Mutating a nanobody against a PTS EIIA domain protein

The target is a PTS EIIA type-1 domain-containing protein from Enterococcus columbae.

Target sequence: MGKGIAVKPTAGVVYAPFDGKVTALLPSKHAIDLTNNQGVGLLIHIGKDTVELNGNHFEAYVSLNQLVKKGDKLLSFDIDQLVSEGYTVTTPIIITNTAEYSAVTFEDGNIKIEV

Starting nanobody, numbered sequentially rather than by an antibody scheme: DVQLVESGGGLVQPGGSLRLSCAASESLSNFHLMAWYRQGPGEQRELVAVILIDGSRDYADSVKGRFTISRDNAKNMVYLLMSNLRPEDTAVYYCNRASDLPWGQGTQVTVSS

The two are predicted to dock like this:
Amino acid sequence: MGKGIAVKPTAGVVYAPFDGKVTALLPSKHAIDLTNNQGVGLLIHIGKDTVELNGNHFEAYVSLNQLVKKGDKLLSFDIDQLVSEGYTVTTPIIITNTAEYSAVTFEDGNIKIEV
Amino acid sequence: DVQLVESGGGLVQPGGSLRLSCAASESLSNFHLMAWYRQGPGEQRELVAVILIDGSRDYADSVKGRFTISRDNAKNMVYLLMSNLRPEDTAVYYCNRASDLPWGQGTQVTVSS
């Protein structure tokens, strides 16, 4: 299993943690995979079972294959609406490829990746 | 080196069915996300279906209700069951783990009346 953390968002916006490319945008907009310049794939998955919402309460600001820079807005979601419908918003952030990386460090608002 | 080999494509009439297979050279338990993509003539590659390690699945609107992605971790296989095929589903289909890895040769699906 890849290295990752789970965060509880306090705002309903996901920003790019590094420069890279959108390598998957799930059609329901609840999850996105980014790949940085070193080939590290990072999955950000908003909540649990949120695919069931079929994109309701989610918006995407990027498209598949789009180049992004650290800080670019990727997705937004309505925290209050998700919670009111019984969904958790805890958000796993996970390295998705099998390439070995020496460390992933998660600090308030920052993701640091060592190769 | 991770290698993914697609198979199962072919020529089919509209309304028909095919099952695509993706064989992985290493254990799928290391992959949090597996996906099928397709590229039609003169078009950009698009994401068609995704399956996550927890079993959750998502589909492009154009194929929802007609395609089913699945994985068999014991066999290191990912499948795409395609039913009620339409001419617009004609494309080369590729599997990948969504990272920027080299694409395989893909498998051609042609839906023609």

All structures are predicted, and every effect on binding is judged from those models rather than measured.

Q: With the starting binder as the reference, what happens when N30Y in CDR1 is paired with L52I in CDR2?

A: The pair ranks far lower. Binder N30 had grazed target M1 and T96, while L52 lay lightly against target L26, L43 and H45. The variant cannot be placed reliably on the target, so neither the larger ring nor the shifted branch can be singled out.

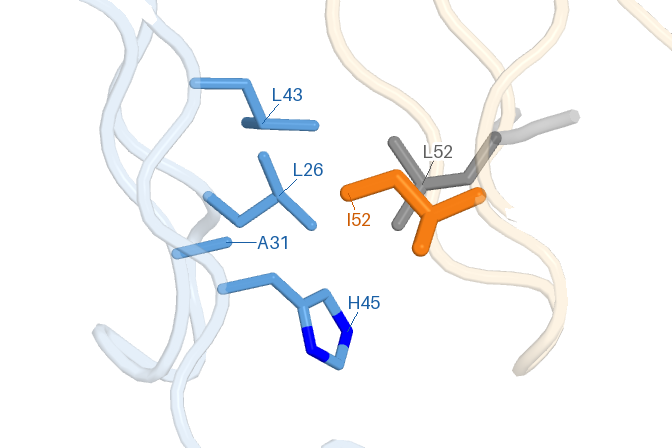
L52I near target L26, L43 and H45, with the old side chain gray, the new one orange and target residues blue. Here and below, any dashes link polar atoms that lie close in one sampled model; the text follows the consensus of the predictions, so the two can differ.

Q: How about L52F together with R97K in CDR3?

A: This also scores far below the reference. Binder R97 had rested against target N97, but the new complex is too uncertain to read. A phenyl ring might crowd target L43 and H45, though the lysine could also be responsible.

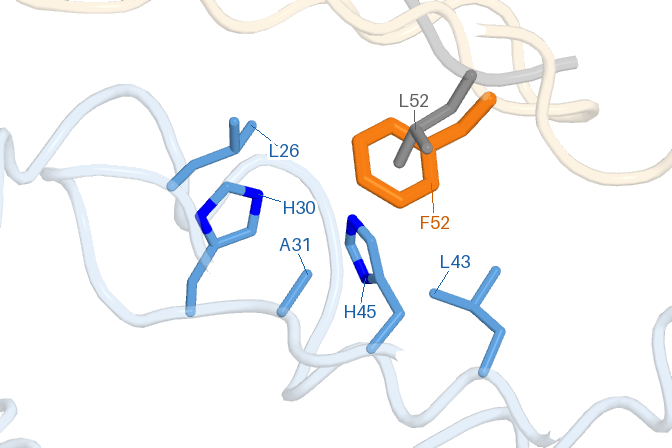
L52F beside target L26, H30, L43 and H45.

Q: What does H32P do in CDR1?

A: It ranks about level, and the reference stays. Histidine hydrogen-bonded to the backbone of target G2 and leaned on I94. Proline cannot make that bond but fits against target I94 and T96, apparently an even trade.

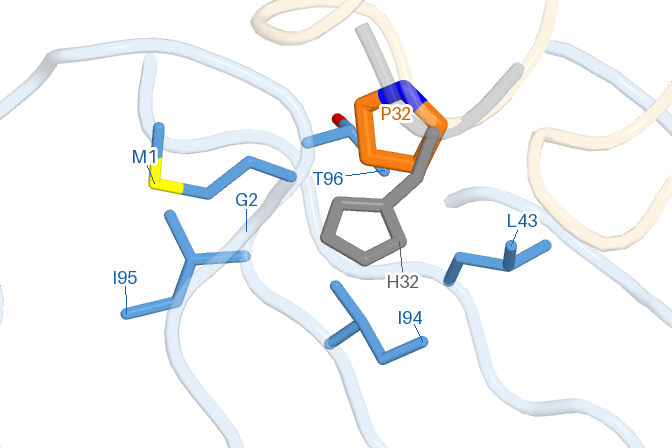
H32P among target M1, G2, I94 and T96.

Q: And if H32P comes with L101S in CDR3?

A: The pair ranks higher and becomes the reference. Proline again meets target I94 and T96, while binder position 101 has no lasting contact before or after. Elsewhere, binder Y37 reaches target L64, and binder S99 hydrogen-bonds to target D33 and T96. Since H32P alone was neutral, L101S seems to make the difference in this background, perhaps by letting CDR3 settle differently.

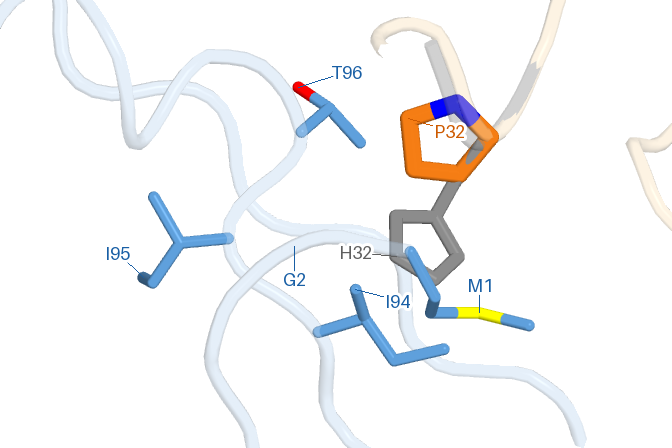
H32P with target G2, I94, I95 and T96.

Q: What follows from S56E in CDR2?

A: It scores above the reference and is carried forward. Serine only brushed target V51. Glutamate extends along target V51 and H45 and hydrogen-bonds to H30 and H45. Its length probably matters, bringing a carboxylate within reach of histidines that can donate hydrogen bonds.

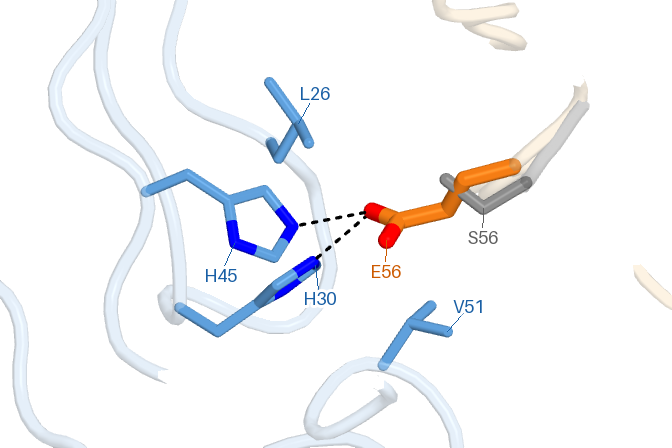
S56E beside target H30, H45 and V51.

Q: Where does L33A in CDR1 land?

A: Far below the reference. Leucine made only glancing contact with target A24, L26 and L43, yet with alanine no dependable binding arrangement emerges. It may cover this nonpolar patch or support its own loop; such light contacts do not by themselves explain the drop.

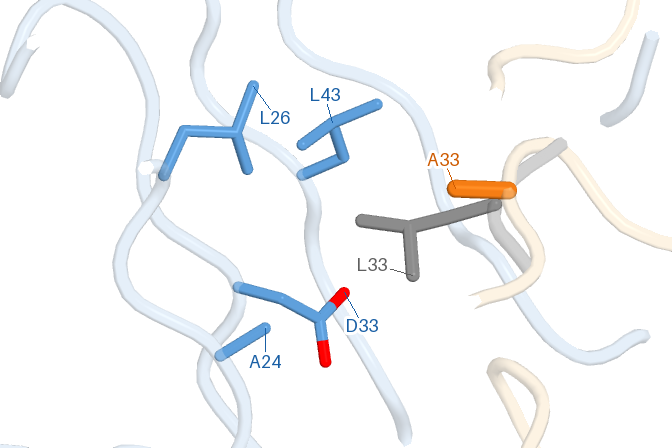
L33A laid onto the earlier design's pose, near target A24, L26, D33 and L43.

Q: What about the neighbouring CDR2 mutations E56G and R57Y?

A: They rank far lower. Glycine gives up the bonds to target H30 and H45 and the contact with V51, while tyrosine, like arginine, merely skims that valine. Binder Y37 leaves target L64, and binder D58 shifts its packing from target S28 to L26. Losing glutamate is a plausible cause, but this trial does not isolate it.

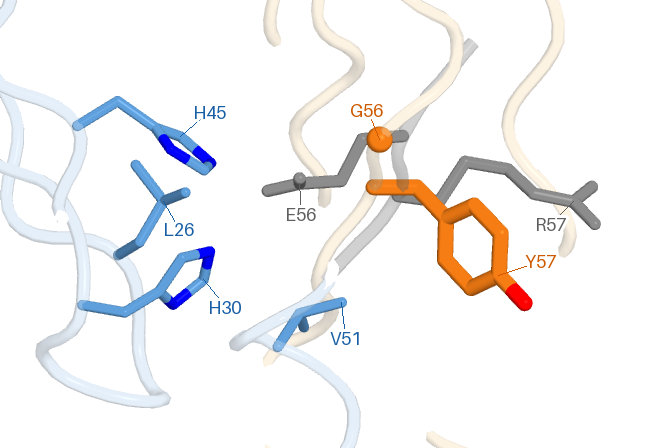
E56G and R57Y with target H30, H45 and V51.

Q: How does R57G fare alone?

A: It scores below the reference. Position 57 stays marginal to target V51, but binder Y37 loses its backbone bond to target T23 and its contact with L64, and binder L47 leaves target A24. Binder S99 gains hydrogen bonds to target T23 and N65. A more flexible CDR2 may be changing how the framework sits.

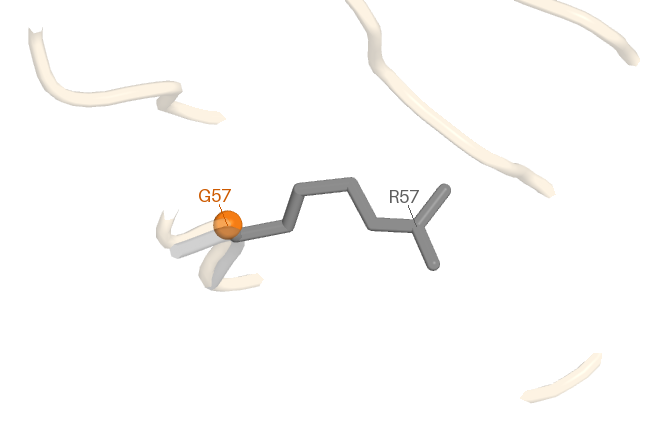
R57G, with no target residue close enough to be drawn.

Q: What is the effect of E56T?

A: The design ranks lower. Threonine keeps contact with target V51 but loses the hydrogen bonds to H30 and H45. Being polar is apparently insufficient here if the side chain is too short to reach the histidines.

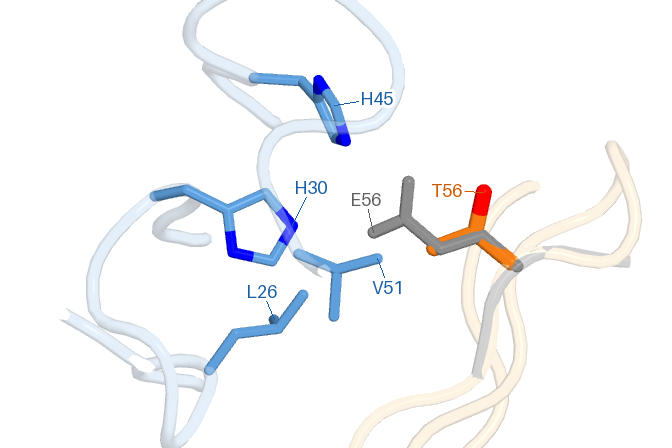
E56T near target H30, H45 and V51.

Q: Suppose a trial combines L52Y with E56T?

A: It scores far below the reference. Tyrosine presses against target H30, A31, L43 and H45, while threonine only grazes target H45 and D49. Binder L47 and D58 slide from target P27 to L26, and binder Y37 loses target L64. The drop exceeds that of E56T alone, suggesting that the ring wins its contacts by displacing the surrounding interface.

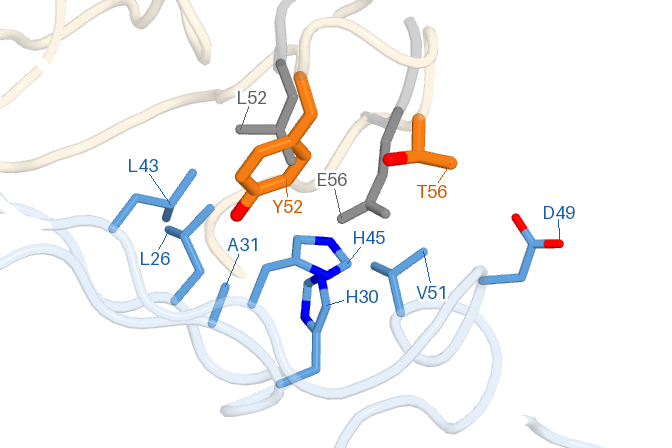
E56T and L52Y among target H30, A31, L43, H45 and D49.

Q: What comes of A98V in CDR3?

A: It ranks lower. Alanine sat against target D33; valine keeps that contact and adds target T23 and A24. However, binder L47 loses its own contact with A24, so the branched side chain may be competing for space already in use.

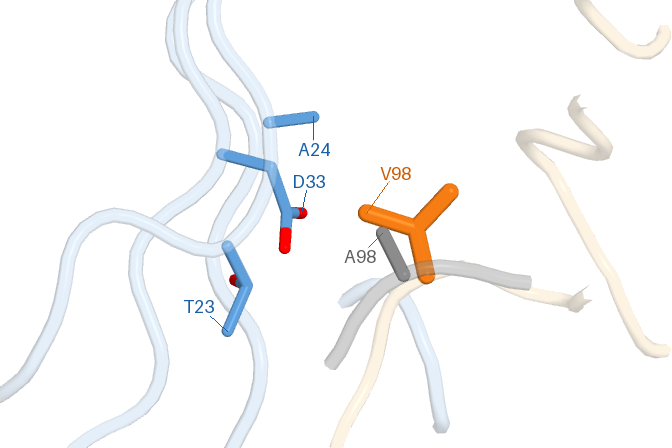
A98V beside target T23, A24 and D33.

Q: How does the design respond to D58L in CDR2?

A: It falls far below the reference. Aspartate nestled against target P27, S28 and V51, hydrogen-bonding to both the backbone and side chain of S28. Leucine has a similar shape but cannot form those side-chain bonds. That probably explains the loss, although the variant yields no trustworthy complex to inspect.

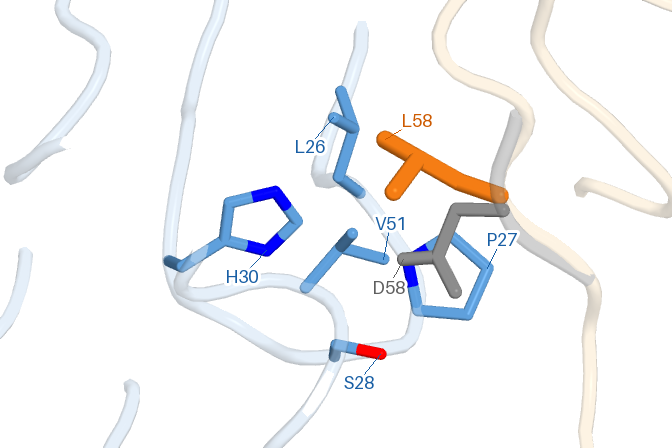
D58L laid onto the earlier design's pose, near target P27, S28 and V51.

Q: What if L33K in CDR1 accompanies A98T in CDR3?

A: The pair ranks far lower. Lysine forms a salt bridge with target D33, while threonine only skims target T23, D33 and T35. Binder S99 gains bonds to target T23 and N65, but binder Y37 loses its hold on target T23 and L64, and binder L47 leaves target A24. Burying a charge beside nonpolar residues may cost more than the bridge returns, though either mutation could be at fault.

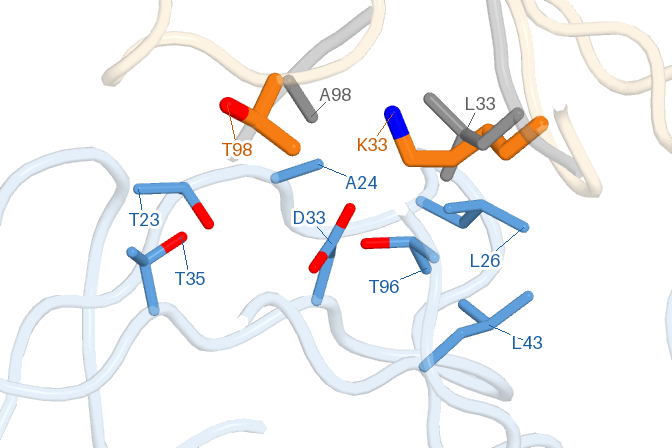
A98T and L33K with target T23, A24, D33, T35 and L43.

Q: Where do R97L and A98P, both in CDR3, place the design?

A: Below the reference. Arginine's faint contact with target N97 disappears, and proline lies against target T23 and A24 instead of D33. Binder L33 picks up target D33, and binder S99 bonds to target T35. The lost charge or proline's constraint on the backbone could outweigh these gains; the contacts do not settle which.

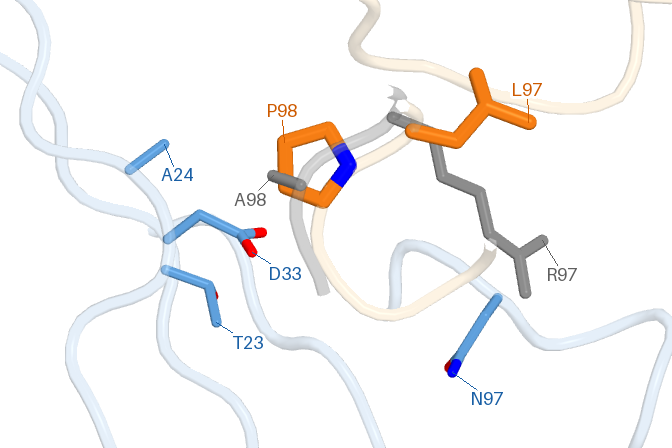
A98P and R97L near target T23, A24, D33 and N97.

Q: What does S99L do in the same loop?

A: It ranks higher and becomes the reference. Serine's hydrogen bond to target T96 gives way to leucine resting against target N97, and the backbone of binder A98 gains a bond to target T35. Leucine may seat the loop more favorably, making the hydroxyl dispensable.

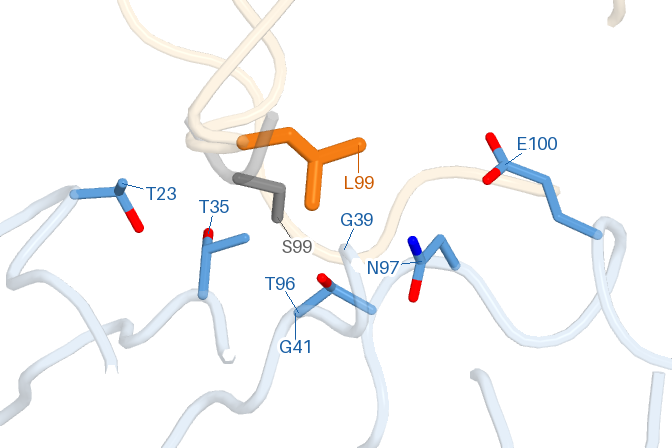
S99L among target T35, T96 and N97.

Q: How about Y59I in CDR2?

A: It scores far below the reference. Both residues only brush target P27, so the local contact does not explain this. Binder A98 and D100 lose their contacts with target T35, and binder L47 leaves target A24, while binder K64 and L99 gain target N54 and T23, respectively. Tyrosine may be supporting the binder's own shape.

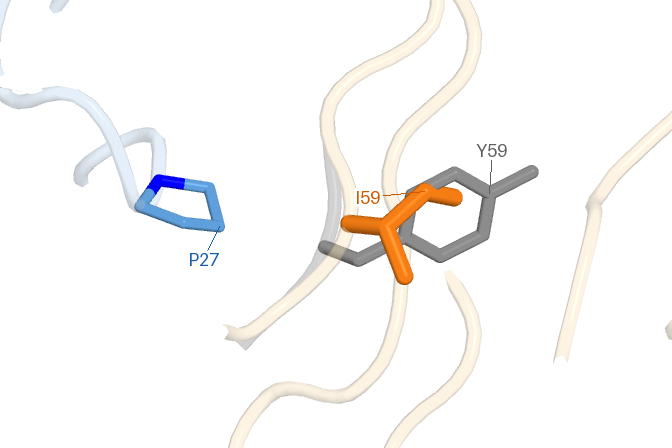
Y59I beside target P27.

Q: What happens with D100S in CDR3?

A: The variant ranks far lower. Aspartate lay against target K21 and T35 and formed a salt bridge with K21; serine holds no stable contact. Despite new contacts elsewhere with target T23 and N54, binder R97 loses its salt bridge with target E100, and binder A98 loses its backbone bond to target T23 and its contact with D33. The carboxylate probably helps anchor the whole loop.

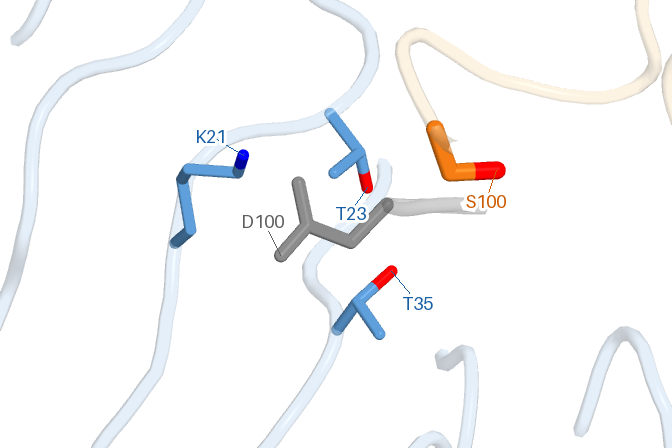
D100S near target K21, T23 and T35.

The best design overall carries H32P, S56E, S99L and L101S. It ranks far higher than the start, and its interface is predicted with moderate confidence.

Final sequence: DVQLVESGGGLVQPGGSLRLSCAASESLSNFPLMAWYRQGPGEQRELVAVILIDGERDYADSVKGRFTISRDNAKNMVYLLMSNLRPEDTAVYYCNRALDSPWGQGTQVTVSS

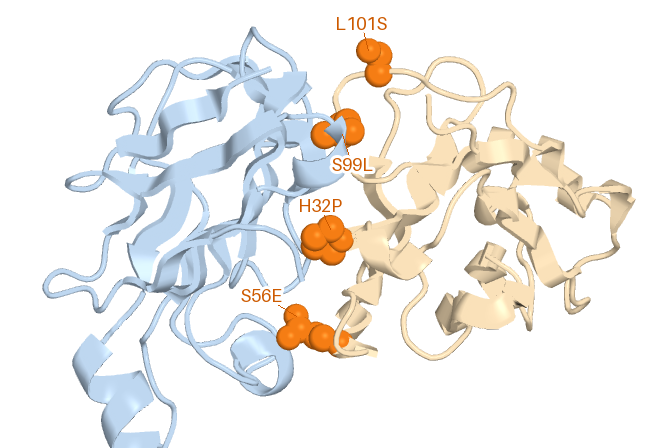
The whole final complex, with the target pale blue, the binder pale orange and side chains that differ from the start as orange spheres.

Against this target, the predictions favor acidic binder side chains with specific partners: a long one at position 56 for target H30 and H45, aspartate at 58 for target S28, and aspartate at 100 for target K21. In CDR3 they also favor arginine at 97 opposite target E100, a small alanine at 98 whose backbone bonds to target T23 and T35, and leucine at 99 against target N97. Serine at binder position 101 appears to help indirectly, in company with proline at 32, which lies against target M1, I94 and T96.

The models also favor keeping binder L33 over target L43, and retaining binder L52, R57 and Y59 despite their light contacts. The framework contributes too: binder Y37 meets target T23 and L64, binder L47 meets target A24 and P27, and many lower-ranking variants disturb them. The predictions argue against removing the acids, trimming binder position 33 or enlarging 98, and probably against a ring at 52. A new contact is expected to help only when the rest of the interface can accommodate it.